Reshaping a minibinder against the UPF0235 protein VR64_06845

Our target was the UPF0235 protein VR64_06845 from Desulfobacterales, or possibly one domain of it: MFETQFTSDGVTFWVLVQPRASKKEIVGLHQDALKIKLTAPPVEGAANKQCIEVLADALERPKTTLTIIAGLTNRRKQVLVQARHGTMAAAEKEAVRQRLEYMAHPKK

Our starting design was a helical minibinder of 91 residues: MSQEEKARIAARHLAAYEEILVPRLERAKEEHGLSDAQVKAVRDRMDDPVVDHQQAFFNSGDPDAAEQLARGMAEVMTEAEFEEELRKVLQ

A model of the two together, with the target as the first chain:
């Protein structure tokens, strides 16, 4: 089951990163995490940066609103999505969650 | 450091960035008549080093206050660096 969590600051979710893939790709749900293929090497900074870029693009949100808060040296990473200004409203949290669910369970 | 503390630090970092960036973008938009697309392009260019700075801070494991991170933001986002990225968009 894909796990998203609402916090006072935003929405958190887990990703599983596969570096050195042939293309960047959000694969879908893998256990409780969103699996993401990255072309970056498994060097910490490169993979983390590309991870944020891919996620920000898919969520249609600024890169600066996404932060890896756990697993910075691990393929399993926790990502926080925040509002650009102030606290994230409940409706915005739900919109992020719905977008993440779509990414985890792509139709067709 | 707890998930909540990390989230607060991330929020303060983003707020510090926005406090520096927004006035510069507003001034540039007025002075140069920037379109929304041009404003977004400048913002996208400025976002990149900010993401690097934030992730490097969390990687350091420094328990220091978000205030020190916010103070360092001005040294990462100088006026000169903003003007350079603006110039590239205007070309």
């Amino acid at each position: 089951m894909f796990e998203t969590q609402f916090t006072s600051d935003g929405v958190t979710f887990w990703v599983l990163v596969q570096p050195r893939a042939s293309k960047k790709e959000i694969v879908g749900l893998h256990q409780d995490a969103l699996k993401i293929k990255l072309t970056a090497p498994p060097v910490e900074g490169a993979a983390n940066k590309q991870c944020i870029e891919v996620l920000a693009d898919a969520l249609e949100r600024p890169k600066t609103t996404l932060t890896i808060i756990a697993g910075l040296t691990n393929r399993r990473k926790q990502v926080l999505v925040q509002a650009r200004h102030g606290t994230m409203a409940a409706a915005e949290k739900e919109a992020v969650r719905q977008r993440l669910e779509y990414m985890a369970h792509p139709k067709k | 450091m707890s998930q909540e503390e990390k989230a607060r630090i991330a929020a303060r970092h983003l707020a510090a960035y926005e406090e520096i960036l927004v006035p510069r973008l507003e001034r540039a938009k007025e002075e140069h008549g920037l379109s929304d697309a041009q404003v977004k392009a400048v913002r996208d260019r400025m976002d990149d080093p900010v993401v690097d700075h934030q992730q490097a801070f969390f990687n350091s494991g420094d328990p220091d206050a978000a205030e020190q991170l916010a103070r360092g933001m001005a040294e990462v986002m100088t006026e000169a660096e903003f003007e350079e990225e603006l110039r590239k968009v205007l070309q």

The site ran from a helical stretch of the target, Lys63 to Thr65, into a strand carrying Thr67 and Ile69, with charged residues such as Asp9, Lys49 and Arg84 around it. The binder met this surface with its first two helices. Every structure and binding effect here was computed, and none was measured in a laboratory. Each variant was built on the running best, initially the starting design.

We began with L14R, R43I and N59D together. In helix 1, Leu14 lay against the target's Thr64, Thr65 and Arg84. In helix 2, Arg43 touched target Arg84, and Asn59 touched target Leu72. The trio was expected to weaken the complex. No reliable bound arrangement emerged, and no single mutation could be blamed.

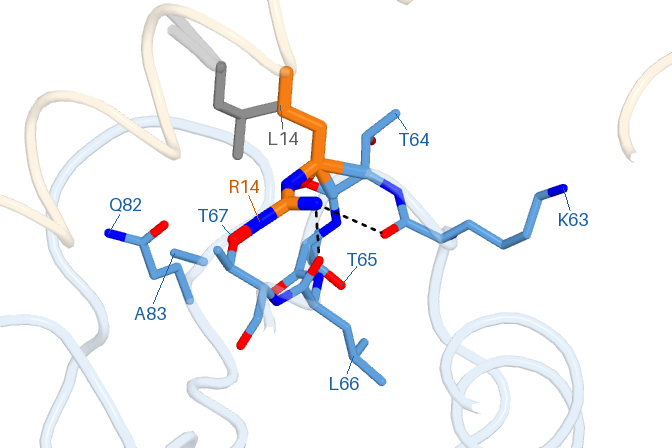
L14R is shown with the old side chain in gray, the new in orange, and target residues including Thr64 and Thr65 in blue. Throughout, dashed lines are the polar contacts of just the one model drawn; the text counts only contacts that most of the models share.

L14E alone put an acid in place of the leucine that met target Thr64, Thr65 and Arg84. With it, the complex was predicted to be less stable. The binder's placement was uncertain, but partly burying a charge where leucine had fitted would plausibly be costly.

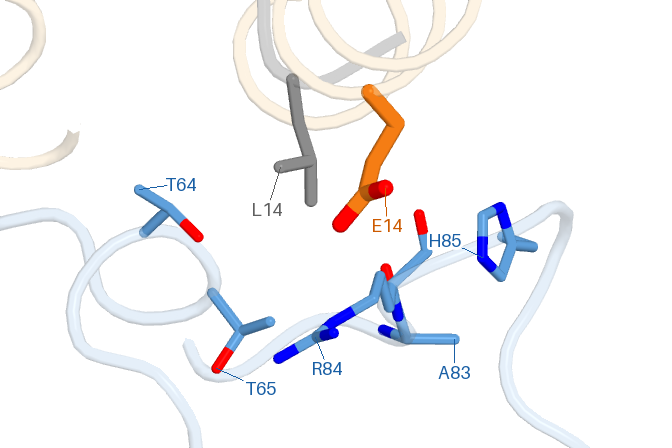
L14E is overlaid on the earlier design's pose, near target Thr64, Thr65 and Arg84.

Next came Q3H, Y17F and V50T. The binder's Gln3 touched target Ile69 and hydrogen-bonded to target Gln78, while its Tyr17 and Val50 both met target Thr64. This variant's predicted affinity decreased. Without a dependable model of the complex, the three effects could not be separated.

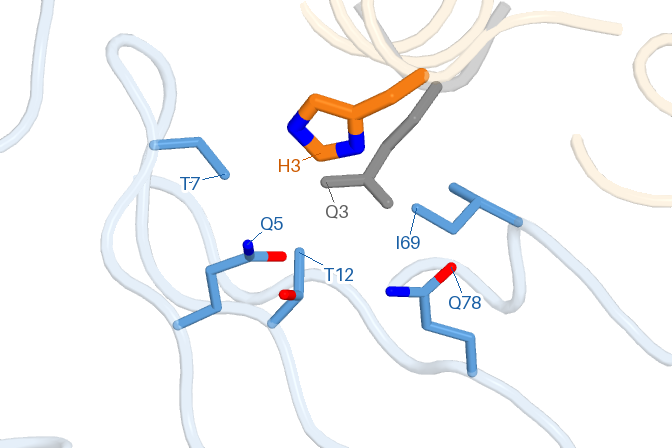
Q3H is overlaid on the earlier design's pose, near target Ile69 and Gln78.

Another variant combined A7Q and E19R in helix 1 with E85Q in helix 4. Ala7 touched target Asp9, and its backbone hydrogen-bonded to target Gln82; neither glutamate had a lasting target contact. Predicted binding went up, and all three mutations entered the running best. Gln7 kept alanine's contacts and also reached target Leu80, whereas Arg19 only grazed target His85 and Gln85 stayed out of the interface. The binder's Glu18 and Gln54 gained hydrogen bonds to target Thr64, and contacts around target Ile69 were reshuffled. Glutamine's longer reach may have helped, but A7Q was not tested alone.

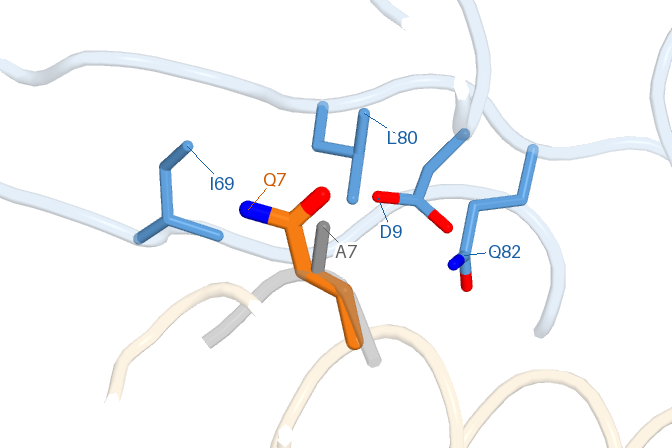
A7Q is shown with target Asp9, Ile69, Leu80 and Gln82.

R43D reversed a charge on helix 2, where Arg43 now rested on target Pro62, close to the likewise positive target Arg84. Note that this was expected to weaken the complex greatly. An acid might have attracted Arg84, yet the binder could not be placed with confidence. Perhaps arginine's long side chain offered something that outweighed the repulsion.

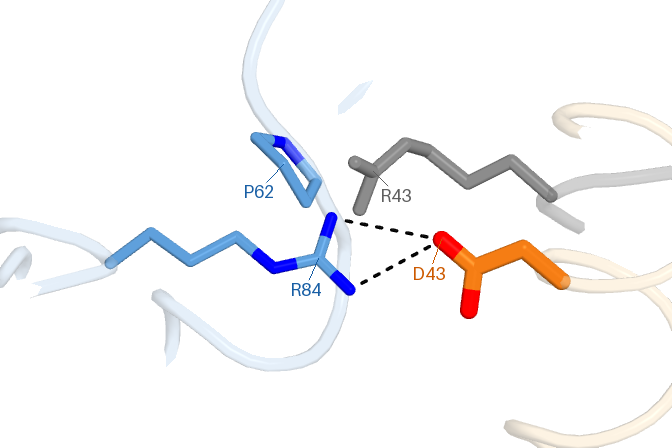
R43D is shown with target Pro62 and Arg84.

L14E was then tried on the new running best, in which Leu14 sat against target Thr64 and Thr65. Once the binder acquired it, the modelled complex was far less stable. Again there was no trustworthy pose, consistent with those threonines preferring a nonpolar neighbor.

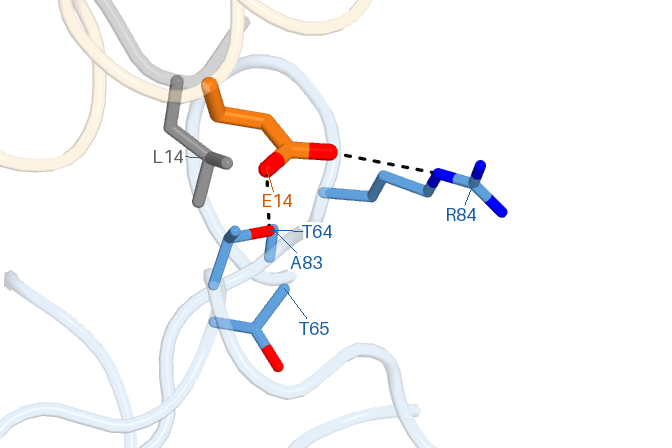
L14E is shown with target Thr64, Thr65, Ala83 and Arg84.

F58I replaced a helix 2 ring that spanned target Thr67 and Ile69. The variant's computed affinity fell sharply. Ile58 reached only Thr67, and the binder's Glu18 lost its hydrogen bond to target Thr64, although new bonds formed near the start of helix 1. Isoleucine was probably too small to cover the strand as the ring had.

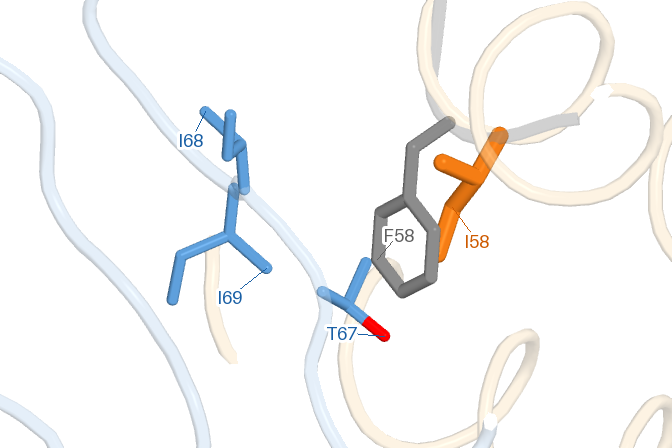
F58I is shown with target Thr67, Ile68 and Ile69.

D44Y changed a helix 2 residue whose backbone hydrogen-bonded to target Lys63. Predicted binding went down a long way. Tyr44 leaned on that lysine, but the backbone bond disappeared, as did the bonds from binder Glu18 and Gln54 to target Thor64. The bulky ring may have shifted how the helices sat.

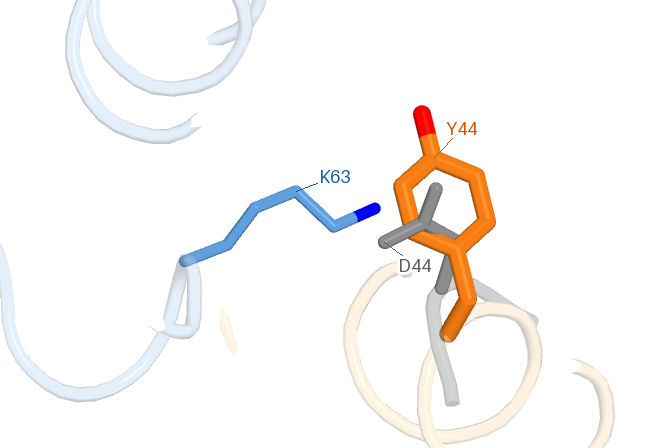
D44Y is shown with target Lys63.

R43F put a neutral ring where arginine touched target Pro62 near target Arg84. This was expected to weaken the complex severely. Phe43 still touched the proline, and the repulsion was gone, but helix 1 lost contacts with target Thr64, Thr65 and Gln82. Touching the proline was apparently not enough, and arginine may have helped position the binder as a whole.

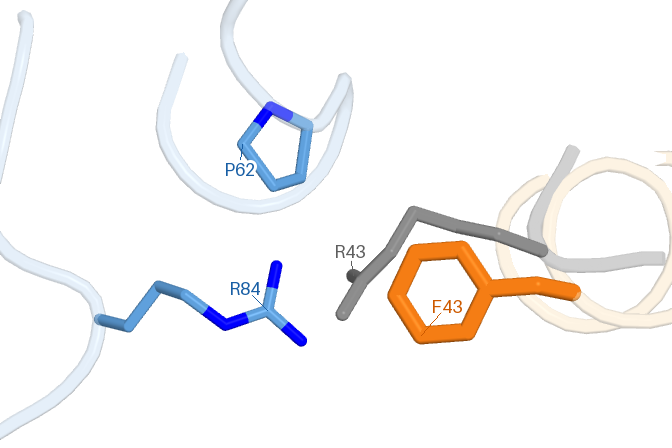
R43F is shown with target Pro62 and Arg84.

D48Y replaced a helix 2 aspartate that formed a salt bridge with target Lys63 while lying near the negative target Glu53. With tyrosine there, the complex was predicted to be much less stable. No clear pose emerged, but losing the charge pair probably cost more than removing the repulsion saved.

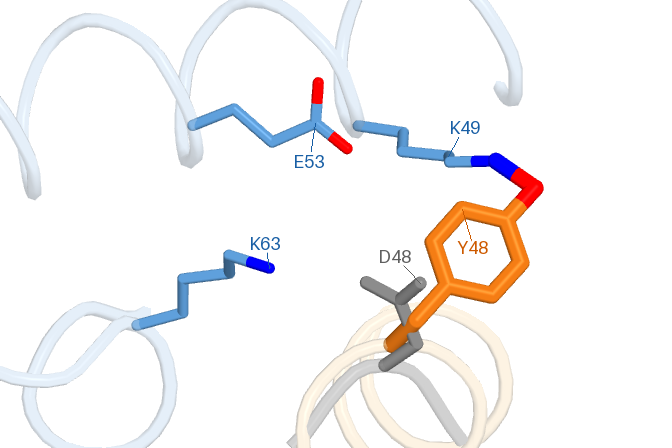
D48Y is shown with target Lys49, Glu53 and Lys63.

E18D, K40L and Q55H came together. Glu18 hydrogen-bonded to target Thr64, Lys40 formed a salt bridge with target Asp57, and Gln55 touched target Ile52. The variant's predicted affinity decreased steeply, and its placement was unresolved. The shorter acid, the missing positive charge or the new ring could each have contributed.

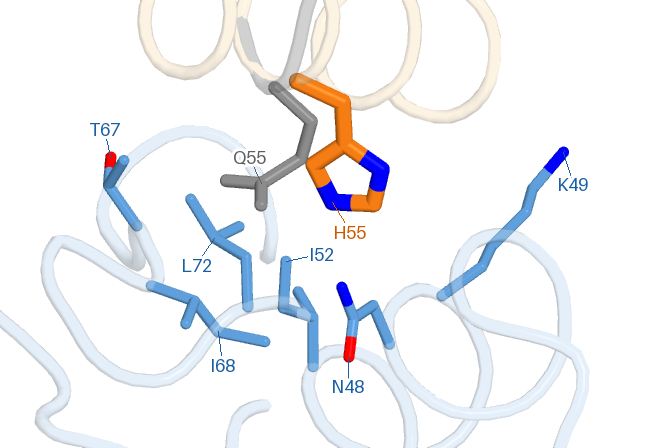
Q55H is overlaid on the earlier design's pose, near target Ile52, Thr67 and Ile68.

L14I, R43L and D48I altered the residues facing, respectively, the target's Thr64 and Thr65, its Pro62, and its Lys63. Computed binding went far down, with no convincing bound structure. Giving up the Asp48 salt bridge was one possible cause, though nothing here isolated it.

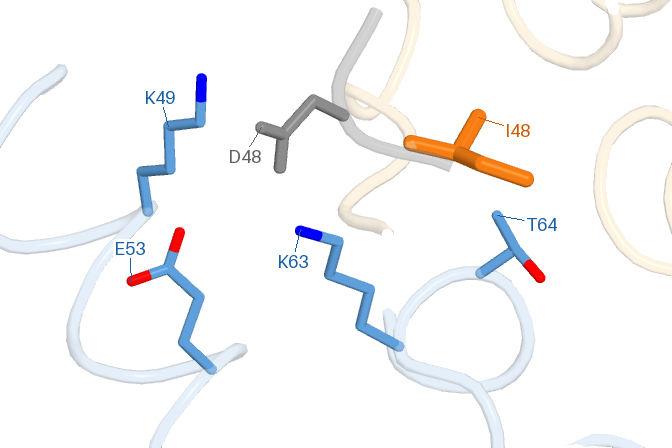
D48I is overlaid on the earlier design's pose, near target Lys49, Glu53 and Lys63.

V50Q, Q55Y and F58M all lay along helix 2, where Val50 met target Thr64, Gln55 met target Ile52, and Phe58 covered target Thr67 and Ile69. The set was expected to weaken the complex greatly. Its contacts could not be established. Removing the ring at 58 echoed F58I, but the other mutations may also have mattered.

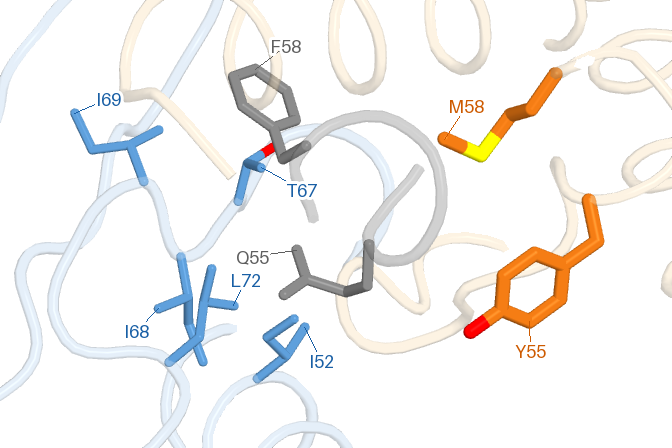
Q55Y and F58M are overlaid on the earlier design's pose, near target Ile52, Thr67 and Ile69.

D62A removed a charge from a binder loop, at a position with no persistent target contact. With this mutation the modelled complex was more stable, and the variant became the running best. Ala62 also stayed clear of the target. Elsewhere, binder Gln7 gained a hydrogen bond to target Thr7, and Glu18 traded its bond to target Thr64 for a salt bridge with target Arg84. Binder Gln3 settled against target Ile69, while Gln55 left target Ile52. The benefit was presumably indirect, by a route the contacts did not reveal.

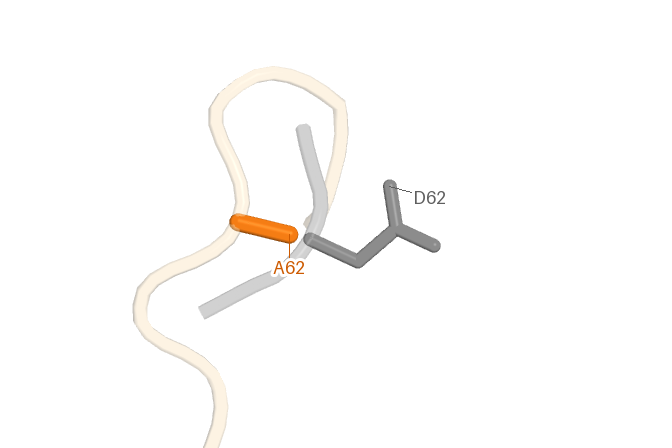
D62A is shown, with no target residue near enough to draw.

Q7R replaced the glutamine that hydrogen-bonded to target Thr7, touched target Asp9 and Leu80, and bonded through its backbone to target Gln82. This variant's predicted affinity decreased. Arg7 still touched Asp9 and Leu80 and even formed a salt bridge with the aspartate, but both hydrogen bonds were gone. The charge pair seemed a poor exchange for them.

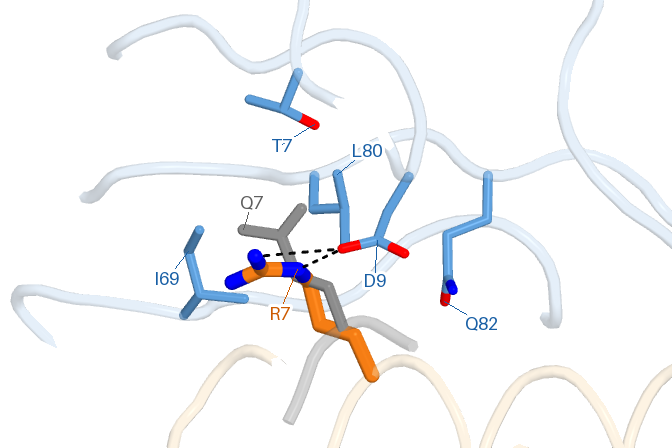
Q7R is shown with target Thr7, Asp9, Leu80 and Gln82.

P23A changed a helix 1 proline that made no regular contact with the target. Predicted binding went up, and the mutation was carried into the running best. Ala23 made no such contact either. The binder's Asn59 gained a hydrogen bond to the backbone of target Ile68, while its Gln3 and Glu18 lost some packing. Proline interrupts a helix's backbone hydrogen bonding, so alanine may have steadied the fold.

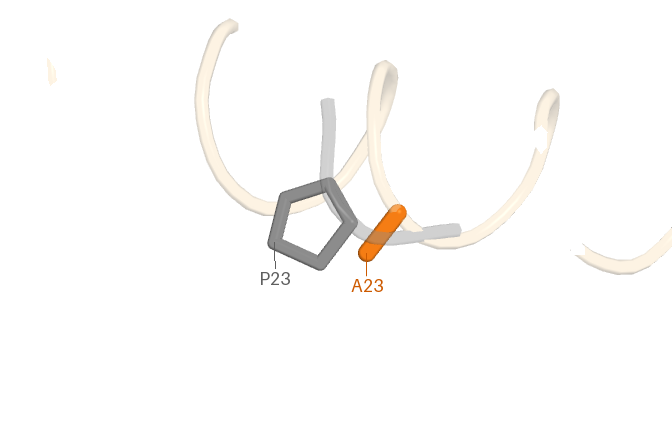
P23A is shown, with no target residue close enough to appear.

Q7D put a short acid where Gln7 engaged target Thr7, Asp9, Leu80 and Gln82. Note that it was expected to weaken the complex drastically. The binder had no reliable placement, and repulsion from target Asp9, together with the shorter reach, was a likely reason.

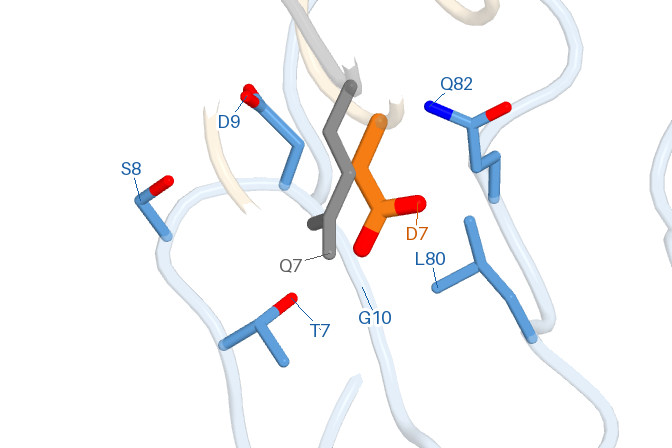
Q7D is overlaid on the earlier design's pose, near target Thr7, Asp9, Leu80 and Gln82.

Q7F put an aromatic ring in place of that same glutamine, with its bonds to target Thr7 and Gln82. With the ring, the complex was predicted to be less stable. Phe7 spread across target Asp9, Thr67, Ile69 and Leu80 but made neither hydrogen bond. Binder Asp52 gained a salt bridge to target Lys49, while binder Phe58 lost touch with target Leu80 and Asn59 lost its bond to target Ile68. Broader packing apparently could not replace glutamine's polar fit.

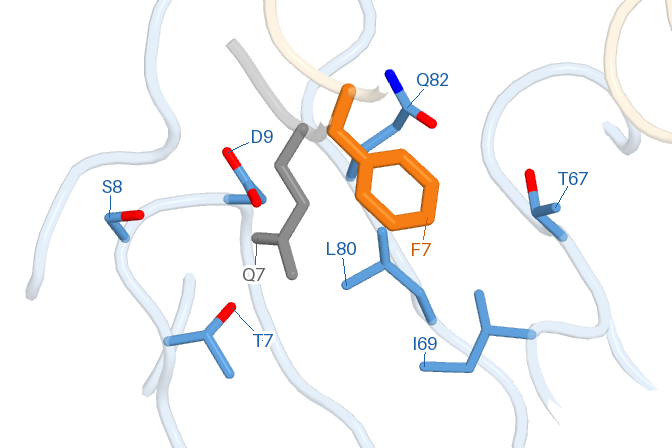
Q7F is shown with target Asp9, Thr67, Ile69 and Leu80.

Y17L trimmed a helix 1 tyrosine that by now only brushed target Thr64. The variant's computed affinity decreased. Leu17 had no lasting target contact, although binder Gln55 picked up target Leu72. These small changes did not explain the outcome; the tyrosine may have supported the binder's own structure.

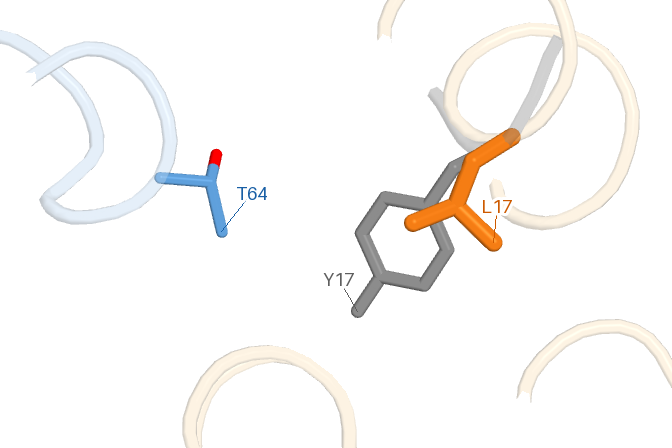
Y17L is shown with target Thr64.

The best design overall carried A7Q, E19R, P23A, D62A and E85Q, and was predicted to bind far better than the start, with a confidently modelled interface: MSQEEKQRIAARHLAAYERILVARLERAKEEHGLSDAQVKAVRDRMDDPVVDHQQAFFNSGAPDAAEQLARGMAEVMTEAEFEEQLRKVLQ

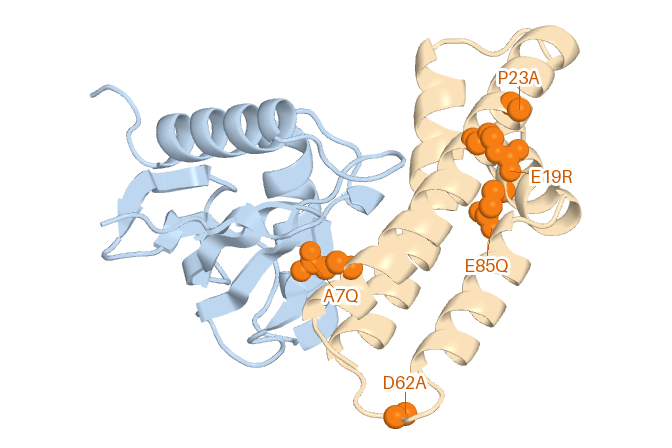
The whole final complex is shown with the target in pale blue, the binder in pale orange, and side chains that differ from the start as orange spheres.

So what did this target want from a binder? On helix 1, the predictions favored a neutral, hydrogen-bonding glutamine at position 7, beside target Thr7, Asp9 and Leu80, over an acid, a base or a ring. They favored nonpolar leucine at 14 against target Thr64 and Thr65, and tyrosine at 17. The best design also paired Glu18 with target Arg84.

On helix 2, they favored arginine at 43 despite its positive neighbor, aspartates at 44 and 48 beside target Lys63, and phenylalanine at 58 across target Thr67, Ile69 and Leu80. The binder's Val50 and Val51 supplied nonpolar contact with target Thr64, and its Gln54, Gln55 and Asn59 hydrogen-bonded to the target's backbone, though none of these was tested alone. Away from the interface, alanines at 23 and 62 each improved predicted binding. The things to avoid, by these predictions, were an acid at 7, 14 or 43, an aromatic ring at 43, 44 or 48, and a smaller side chain at 58.